Target, HPr family phosphocarrier protein from Lachnospiraceae (possibly one domain of it): MVSQKISKTREDGIGEVIPQIVQTACAFKSVITFEVNDKHVNAKSIMGVMALASQNAPQLQVTADGEDEAEAVHAIVELIS

Starting antibody Fv, VH (H:) and VL (L:), each chain numbered sequentially: VH: QVQLVESGGGVVQPGRSLRLSCAASGFTLELSVWHWIRQSPGKGLEWVAIIVDYGNFQYYADSVKGRFTISRDNSKNTLYLQMNSLRAEDTAVYYCAKEYLTEDSGDEIKVVWGQGTTVTVSS VL: DIQMTQSPSTLSTSVGDRVTITCRASQSLDDDLAWYQQKPGKAPKLLIYKASNLQSGVPSRFSGSGSGTEFTLTISSLQPDDFATYYCQQYQLPGTFGQGTKLEIK

Predicted complex (target, then binder):
């Protein structure tokens, strides 16, 4: 299990990249979760990622658990930082 | 006052094609997820396809992959489902649905469904 | 694809009863689960999203619970308007529905 906090998300918010977030997450076998304000969201859930984007949180945590967890976290962080 | 209206259903023979349309009104163009979902007496509700970005990100149920194509025309605020090589098991009421967030509801996810359009595939 | 199994398939019950419907997933959903109500001739209506969050305008007698692979919809005191078919839906990609639970008057 690998986790990484993102202190500053994209300046234009993550709303512009919601499809890319879900598509990227679905390419990995790991379970990928975002955490914001004690709420957790499956990165493979379009409805969940939409709800996450609406919070306009300045920071969030990404966690991946599985055989490709390190690659999964890296890919997601690159997309939303 | 978000409304979705499906059209294009009908009775067709196996192997033929139909194109379904879903016209949306009462929306501004914004981030949303569009679905086609079908319902048959034998299988209940079955997810068919989704499109999220303006034609760039699509997913299909295995039962329709390679035969059905989801697309949208943002200028007309209309969702489409092109159904080729239709089979008897494709017989169903087809619904379109839109998932989105409202400014006034905070983080509440809204889902609006159309009334459905009936597709019957029989010889 | 994630398979969703609902139980029971049909439930005969009376007004005022407490009703519980369960939904099991073939793999963990975390809380990416919705509950829908459908009446004959109508499109499904969203009741609960994210396992436990009540949609605006849904009566408080409806509640959802669970996470991971097992989820429950509860109606605390059944009303005449609640006789319908209920579906769970997981909404990870690709989304899938349970087979439904028909709630009938006894």
């Amino acid at each position: 299990m690998v986790s990484q906090k993102i202190s500053k998300t994209r300046e234009d918010g993550i709303g512009e990249v919601i499809p890319q977030i879900v598509q990227t997450a679905c390419a990995f076998k790991s379970v990928i979760t975002f955490e914001v304000n004690d709420k957790h969201v499956n990165a493979k859930s379009i409805m969940g990622v939409m709800a996450l984007a609406s919070q306009n949180a300045p920071q969030l945590q990404v966690t991946a658990d599985g055989e490709d967890e390190a690659e999964a976290v890296h890919a997601i962080v690159e997309l939303i930082s | 006052q978000v409304q979705l209206v499906e059209s294009g259903g009908g009775v067709v023979q196996p192997g033929r094609s139909l194109r379904l349309s879903c016209a949306a009104s009462g929306f501004t163009l914004e981030l949303s997820v569009w679905h086609w979902i079908r319902q048959s007496p034998g299988k209940g509700l079955e997810w068919v396809a989704i499109i999220v970005d303006y034609g760039n990100f699509q997913y299909y149920a295995d039962s329709v992959k390679g035969r059905f194509t989801i697309s949208r025309d943002n200028s007309k605020n209309t969702l489409y489902l092109q159904m080729n090589s239709l089979r008897a098991e494709d017989t169903a009421v087809y619904y379109c649905a839109k998932e989105y967030l409202t400014e006034d509801s905070g983080d509440e996810i809204k889902v609006v469904w159309g009334q459905g359009t009936t597709v019957t595939v029989s010889s | 694809d994630i398979q969703m199994t609902q139980s029971p398939s049909t439930l005969s019950t009376s007004v005022g009863d407490r009703v519980t419907i369960t939904c099991r997933a073939s793999q963990s959903l975390d809380d990416d689960l919705a509950w829908y109500q459908q009446k004959p001739g109508k499109a499904p209506k969203l009741l609960i999203y994210k396992a436990s969050n009540l949609q605006s305008g849904v009566p408080s007698r409806f509640s959802g619970s669970g996470s991971g692979t097992e989820f429950t919809l509860t109606i605390s005191s059944l009303q005449p308007d609640d006789f319908a078919t209920y579906y769970c839906q997981q909404y990870q990609l690709p989304g899938t529905f349970g087979q439904g639970t028909k709630l009938e008057i006894k």

Nothing here has been measured in a laboratory: the structures are modelled, and each effect is called from the score a structure prediction model gives the interface.

## Round 1: CDR-L1

Two neighbours in the first light-chain loop change at once, L:p.Leu29Val and L:p.Asp30Ile. How does the pair affect binding to the target?

Prediction: The pair is expected to enhance affinity by a large margin, and both changes are carried forward. In the starting design, L:Leu29 only grazes target Asn42, and L:Asp30 has no steady partner. Afterwards the backbone of L:Val29 hydrogen-bonds to Asn42, while L:Ile30 packs against target Val31 and Asn42. A likely reason is that oily Ile suits Val31 better than charged Asp does, though the two changes are not tested apart.

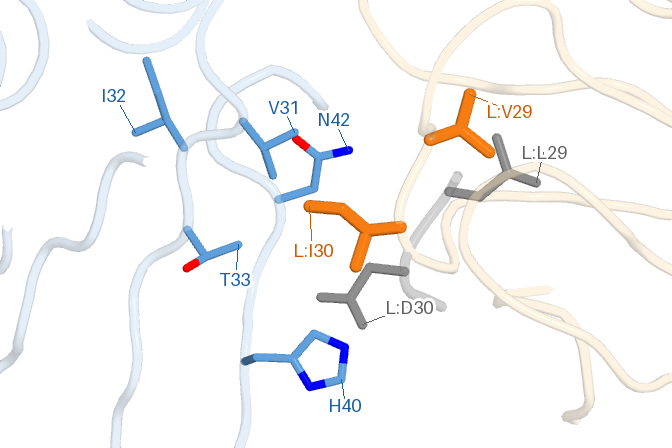
Close-up of L:p.Asp30Ile and L:p.Leu29Val, with the old side chains gray, the new ones orange and target residues, including Val31 and Asn42, blue. Dashes in these pictures mark polar contacts in a single prediction; the description keeps to bonds found in a majority of the models.

## Round 2: CDR-L1 and CDR-L3

The incumbent now has L:Ile30. What follows from L:p.Ile30Val together with L:p.Tyr91Val in the third light-chain loop?

Prediction: This combination is predicted to weaken binding, so the incumbent stays. L:Ile30 packs on target Val31 and Asn42, whereas L:Val30 merely brushes them. L:Tyr91 makes slight contact with target Ser45, and L:Val91 makes no steady contact. Val is smaller than Ile, which probably explains the thinner packing at position 30, but the round does not show which change costs more.

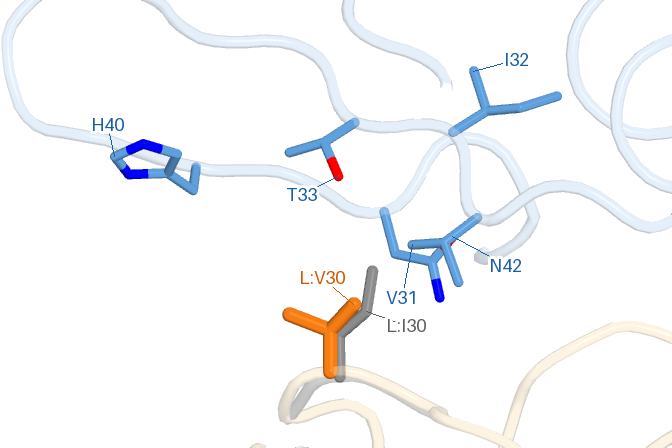
Close-up of L:p.Ile30Val beside target Val31 and Asn42.

## Round 3: CDR-H3 and CDR-L3

Suppose two Leu residues become Tyr: H:p.Leu101Tyr and L:p.Leu93Tyr. Does the added aromatic bulk help?

Prediction: Affinity is expected to be reduced greatly, and neither change is kept. H:Leu101 packs on target Met47, Met50 and Ala51; H:Tyr101 keeps only Ala51 and adds Ser54. L:Tyr93 holds on to target Val22, Ile46 and the backbone-to-backbone hydrogen bond with Lys44, and also reaches Cys26. The lost Met contacts at position 101 may matter, since Tyr is bulkier and more polar than Leu, but the two effects remain entangled.

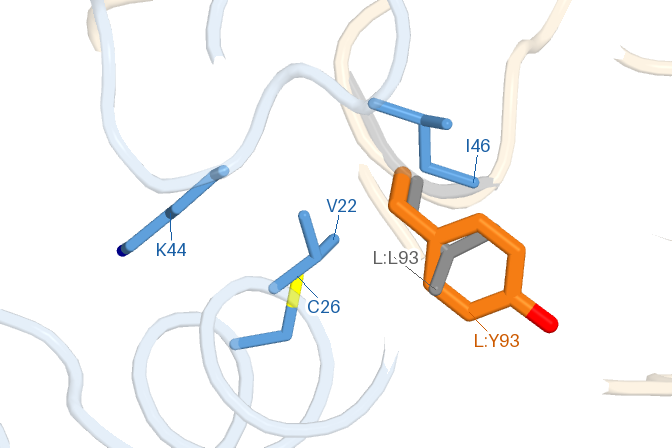
Close-up of L:p.Leu93Tyr with target Val22, Cys26, Lys44 and Ile46.

## Round 4: CDR-H1 and CDR-L1

Now H:p.Leu31Ile reshapes an oily side chain, while L:p.Ile30Asn replaces an oily one with a polar one. What is the joint effect?

Prediction: Binding is predicted to weaken greatly, leaving the incumbent in place. H:Ile31 still packs on target Met50 and gains Ile18. L:Asn30, however, barely meets target Val31 and Asn42, where L:Ile30 packs on both. Elsewhere, H:Leu101 loses Met47 and Ala51, while L:Tyr91 gains Met47 and L:Leu93 gains Cys26. Polar Asn is plausibly a poor partner for Val31, though the pair cannot be divided.

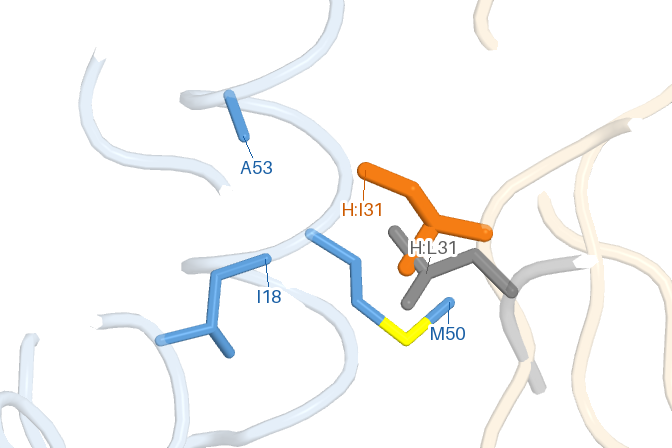
Close-up of H:p.Leu31Ile near target Ile18, Met50 and Ala53.

## Round 5: CDR-L3

L:Leu93 packs into an oily part of the target. What if it alone becomes Trp, by L:p.Leu93Trp?

Prediction: The change is expected to reduce affinity, and it is not adopted. L:Trp93 retains every listed contact of Leu: packing on target Val22 and Ile46, and the backbone-to-backbone hydrogen bond with Lys44. Elsewhere, H:Leu31 gains target Ser54 and L:Asp32 loses its packing on Asn42. The contacts do not settle the matter; Trp's much larger size may simply fit less well here.

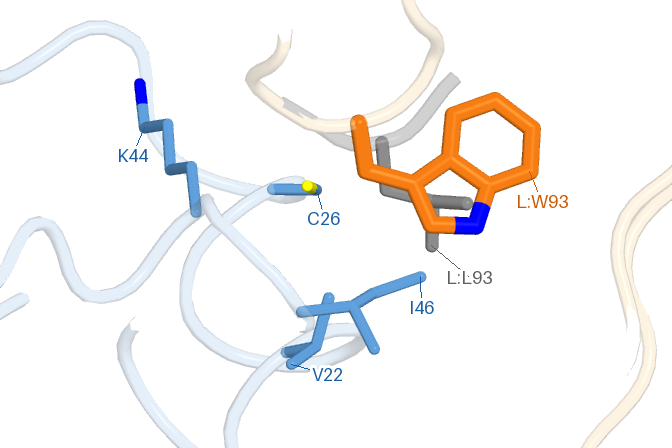
Close-up of L:p.Leu93Trp with target Val22, Cys26, Lys44 and Ile46.

## Round 6: CDR-L1

L:Asp32 hydrogen-bonds to target Asn42 and Ser45. What happens when it is shortened and made neutral by L:p.Asp32Ser?

Prediction: This single change is predicted to strengthen binding greatly, and L:Ser32 joins the incumbent. Yet it makes fewer contacts: L:Asp32 also packs on Asn42, while L:Ser32 keeps only the hydrogen bond to Asn42. Contact number therefore does not explain the gain. One possibility is that Ser keeps a useful hydrogen bond without bringing a negative charge.

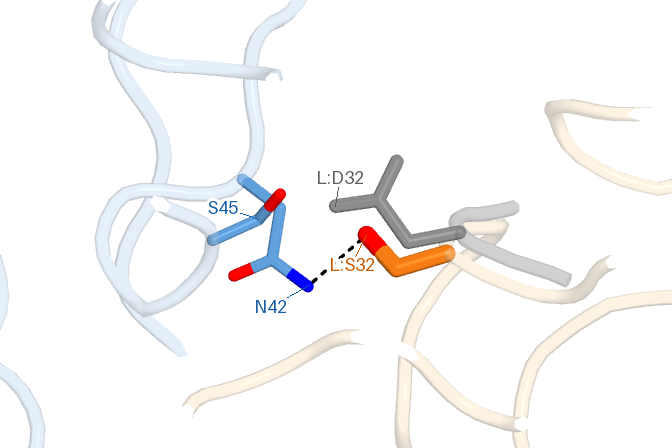
Close-up of L:p.Asp32Ser with target Asn42 and Ser45.

## Round 7: CDR-H2 and CDR-H3

Two heavy-chain side chains shrink, through H:p.Phe57Ser and H:p.Glu99Asp. Can the interface absorb this?

Prediction: Affinity is expected to drop greatly, so both changes are set aside. H:Phe57 packs on target Pro19 and Gln23, whereas H:Ser57 keeps Pro19 alone. H:Asp99 still packs on target Met47, as Glu does. New packing by H:Tyr54 on Gly15 and Glu16, and by H:Tyr59 on Gln23, does not rescue the result. Small, polar Ser likely covers less of this surface than aromatic Phe, but the share due to position 99 is unknown.

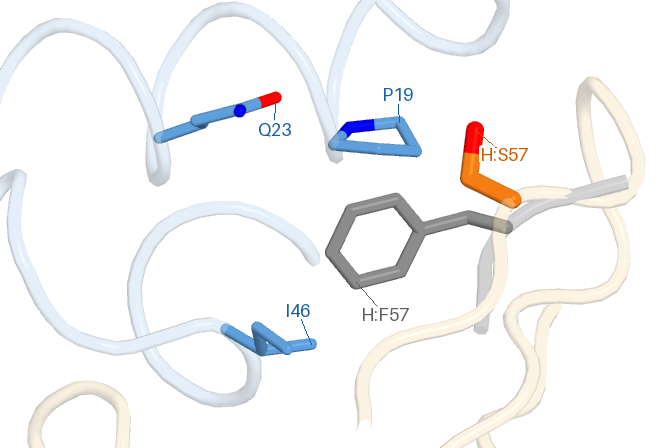
Close-up of H:p.Phe57Ser near target Pro19, Gln23 and Ile46.

## Round 8: CDR-H1

H:Leu31 packs on target Met50. How much does binding depend on that oily side chain when H:p.Leu31Gln is the only change?

Prediction: Binding is predicted to stay about the same, and the incumbent is retained. H:Gln31 only skims Met50, so the packing is largely lost without a visible penalty. The inference is that this contact contributes little on its own and that a polar side chain is tolerated here.

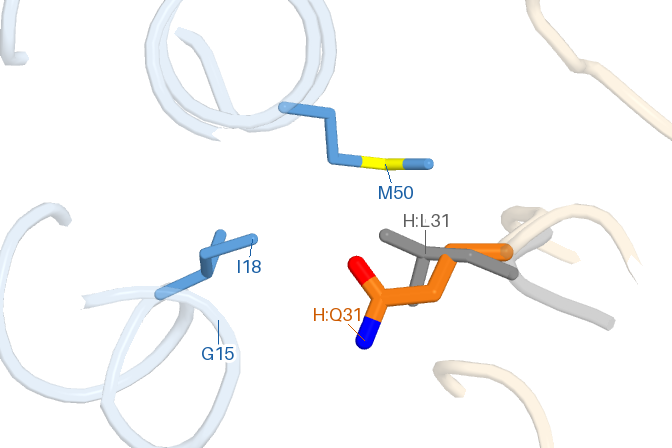
Close-up of H:p.Leu31Gln with target Gly15, Ile18 and Met50.

## Round 9: CDR-H3 and CDR-L1

H:p.Tyr100Trp enlarges one aromatic residue, and L:p.Ser32Gly removes a side chain. What does the pair do?

Prediction: Together they are expected to reduce affinity greatly; the incumbent is unchanged. H:Trp100 touches target Met47 as lightly as Tyr does. L:Gly32 loses the hydrogen bond to target Asn42 and has no steady contact. Two other links to Asn42 vanish as well, the backbone hydrogen bond of L:Val29 and the packing of L:Gln92, while H:Tyr54 gains Glu16. Gly has no side chain with which to replace Ser's hydrogen bond, a probable part of the loss.

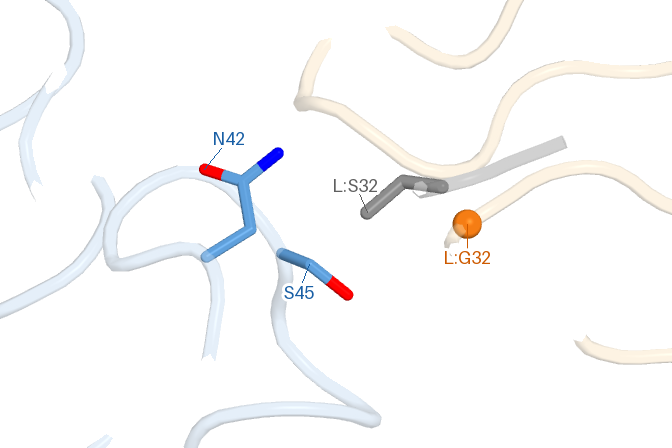
Close-up of L:p.Ser32Gly with target Asn42 and Ser45.

## Round 10: CDR-H1 and CDR-H3

Next come two modest substitutions, H:p.Ser32Thr and H:p.Asp107Asn. Do they shift binding?

Prediction: No clear shift is predicted, and the incumbent stands. H:Thr32 grazes target Met50 just as Ser does. H:Asn107 touches Lys39 lightly, like Asp, and also brushes Ala51 and Gln55. H:Val33 loses its packing on Ile46. Both changed residues make only light contact, which may be why little happens, although opposing effects could also cancel.

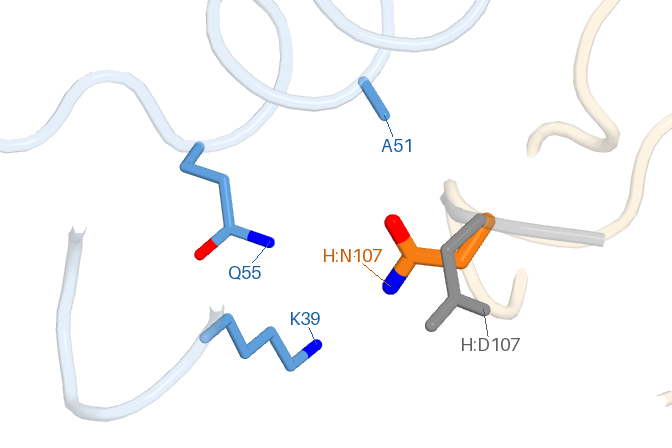
Close-up of H:p.Asp107Asn with target Lys39, Ala51 and Gln55.

## Round 11: CDR-H3 and CDR-L1

H:p.Gly106Asn adds a polar side chain, while L:p.Ser32Ala removes a hydroxyl. What is the outcome?

Prediction: The pair is predicted to weaken binding and is not carried forward. H:Gly106 slightly touches target Ala51 and Ser54; H:Asn106 has no steady contact. L:Ala32 gives up the hydrogen bond to Asn42 and only brushes Asn42 and Ser45, even as L:Tyr91 begins packing on Ser45. Ala's side chain cannot form hydrogen bonds, which may contribute, but position 106 could share the blame.

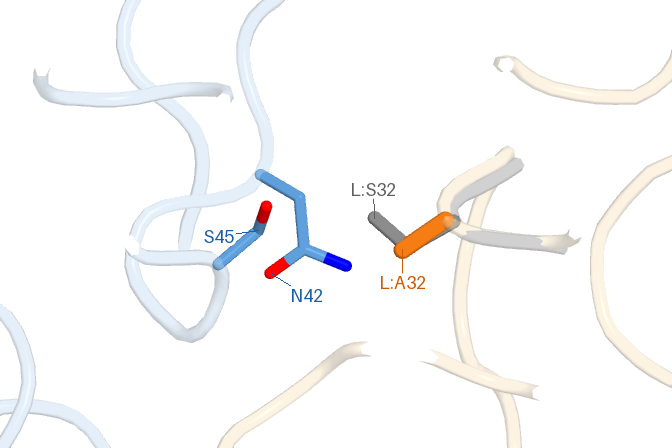
Close-up of L:p.Ser32Ala with target Asn42 and Ser45.

## Round 12: CDR-L3

Two adjacent residues turn acidic: L:p.Tyr91Asp and L:p.Gln92Glu. How does binding respond?

Prediction: Affinity is expected to remain about level, so nothing is adopted. The backbone of L:Tyr91 hydrogen-bonds to target Ser45; L:Asp91 lacks that bond and only grazes Lys44, Ser45 and Met47. L:Glu92 keeps Gln's hydrogen bond to Asn42 and its packing on Asn42 and Lys44. H:Tyr54 also gains Gly15. Glu is close to Gln in size, and its negative charge is compatible with positive Lys44, which may be why it is tolerated.

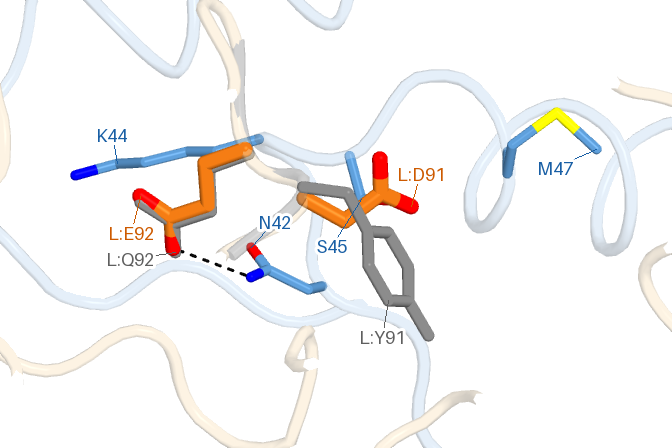
Close-up of L:p.Gln92Glu and L:p.Tyr91Asp with target Asn42, Lys44, Ser45 and Met47.

## Round 13: CDR-L3

Does L:Tyr91 need its side chain at all? L:p.Tyr91Gly tests it alone.

Prediction: Binding is predicted to be essentially unchanged, and the incumbent keeps Tyr. L:Gly91 loses the backbone hydrogen bond to target Ser45 and makes only slight contact with Lys44 and Ser45. Since removing the whole aromatic ring costs nothing visible, the side chain probably contributes little in this setting.

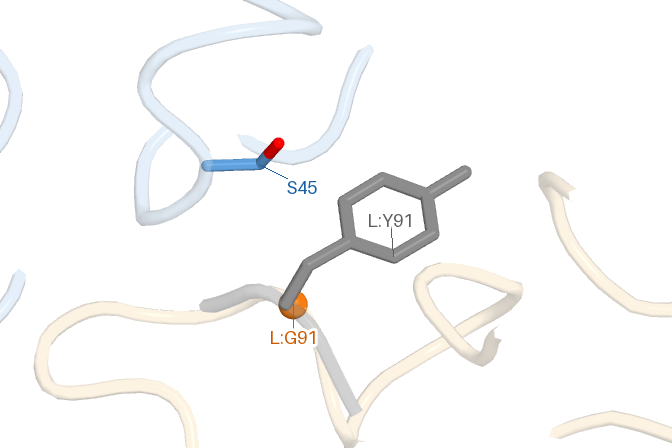
Close-up of L:p.Tyr91Gly with target Ser45.

## Round 14: CDR-H2 and CDR-L1

H:p.Ile50Ala trims an oily side chain, and L:p.Val29Leu restores the starting residue at position 29. What should a reader expect?

Prediction: The combination is expected to reduce affinity; the incumbent holds. H:Ile50 touches target Ile46 lightly, while the smaller H:Ala50 has no steady contact. L:Leu29 preserves the backbone hydrogen bond to Asn42. The lost touch at Ile46 is the only listed difference, so it may matter, but an effect from position 29 is not excluded.

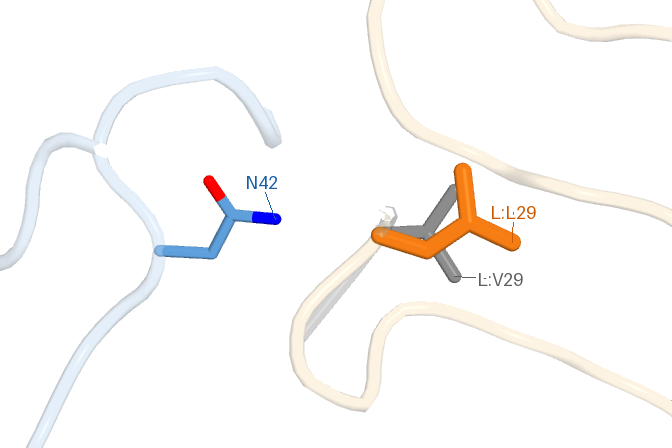
Close-up of L:p.Val29Leu with target Asn42.

## Round 15: CDR-H1 and CDR-L3

What if H:p.Leu31Val and L:p.Gln92Asp are made together?

Prediction: A large weakening of binding is predicted, and both changes are dropped. H:Val31 still packs on target Met50. L:Asp92 keeps the hydrogen bond to Asn42 and the packing on Lys44 but loses its packing on Asn42; L:Tyr91 gains Ser45. Asp is shorter than Gln, which may account for the lost packing, yet that seems a small difference for so large an effect.

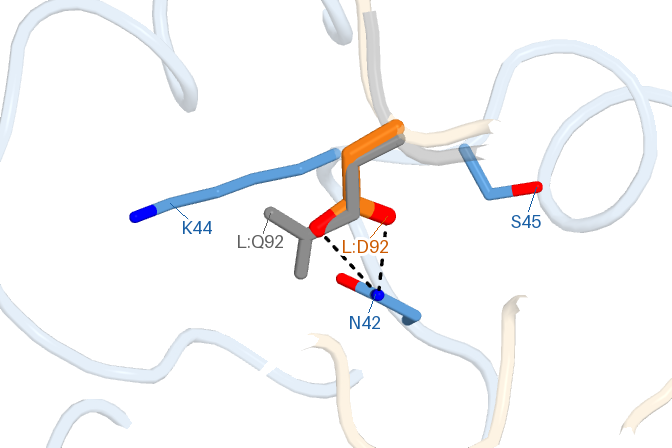
Close-up of L:p.Gln92Asp with target Asn42, Lys44 and Ser45.

## Round 16: CDR-H2 and CDR-H3

H:p.Val52Leu lengthens an oily side chain, while H:p.Glu99Ser replaces a charged one with a small neutral one. Where does this lead?

Prediction: The pair is expected to enhance affinity, and both changes enter the incumbent. H:Leu52 packs on target Pro19 and Ile46, as Val does, and H:Ser99 packs on Met47, as Glu does. Around them, H:Val33 trades Ile46 for Met50, and the side chain of H:Tyr54 gains a hydrogen bond to the backbone of Gly15. Removing a charge beside oily Met47 may help, but the credit cannot be divided.

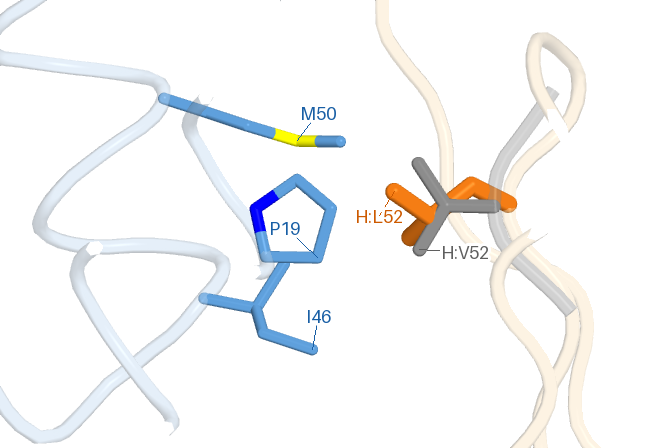
Close-up of H:p.Val52Leu with target Pro19, Ile46 and Met50.

## Round 17: CDR-H2 and CDR-L2

H:p.Tyr54Phe removes a hydroxyl, and L:p.Asn53Ser alters a residue with no steady target contact. Is binding affected?

Prediction: It is predicted to hold about steady, so the incumbent remains. H:Phe54 loses the hydrogen bond to the backbone of target Gly15 but packs on Ile18 and Met50. L:Ser53, like Asn, makes no steady contact. The new oily packing may offset the lost hydrogen bond.

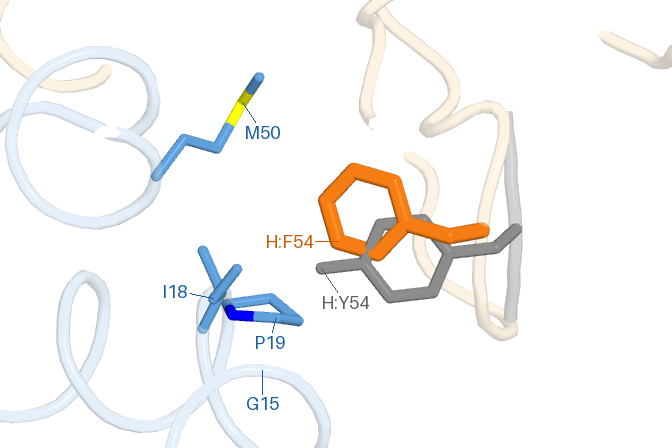
Close-up of H:p.Tyr54Phe with target Gly15, Ile18, Pro19 and Met50.

## The overall best

The best design is the incumbent from Round 16, with L:p.Leu29Val, L:p.Asp30Ile, L:p.Asp32Ser, H:p.Val52Leu and H:p.Glu99Ser. It is predicted to bind far more strongly than the starting design.

Final design, VH and VL: VH: QVQLVESGGGVVQPGRSLRLSCAASGFTLELSVWHWIRQSPGKGLEWVAIILDYGNFQYYADSVKGRFTISRDNSKNTLYLQMNSLRAEDTAVYYCAKSYLTEDSGDEIKVVWGQGTTVTVSS VL: DIQMTQSPSTLSTSVGDRVTITCRASQSVIDSLAWYQQKPGKAPKLLIYKASNLQSGVPSRFSGSGSGTEFTLTISSLQPDDFATYYCQQYQLPGTFGQGTKLEIK

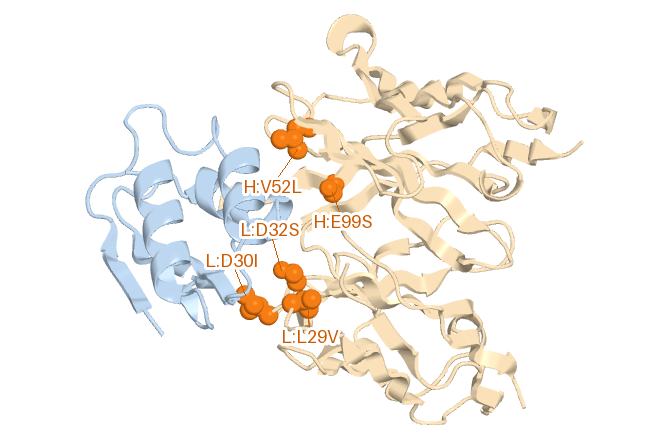
The whole final complex, with the target pale blue, the binder pale orange and the side chains that differ from the start shown as orange spheres.

## What this target wants

The predictions favor an oily centre with a polar edge. In the centre, H:Leu52, H:Phe57, H:Leu101 and L:Leu93 cover target Pro19, Val22, Ile46, Met47, Met50 and Ala51. Leu is the best residue tried at L:93: Trp alone is predicted to weaken binding, and Tyr appears only in a losing pair. Losses also accompany Tyr at H:101 and Ser at H:57, but each comes with a partner change. At L:30, Ile facing Val31 is favored, while Val and Asn appear only in weaker combinations.

At the edge, target Asn42 favors a small, neutral hydrogen-bonding side chain at L:32. Ser beats Asp there in a direct test, and the pairs containing Gly or Ala fare worse. At L:92, Gln or Glu looks suitable beside Asn42 and Lys44, while shorter Asp is doubtful. Small, neutral Ser at H:99 is promising but unproven alone.

Some positions are forgiving. Gln at H:31 and Gly at L:91 each leave the prediction about level, and Phe at H:54 does so alongside a second change. The choices to avoid are extra bulk at L:93, a negative charge at L:32 and, more tentatively, polar replacements for the oily residues at L:30 and H:57. Counting contacts is not enough: L:Ser32 makes fewer than Asp, yet is strongly favored.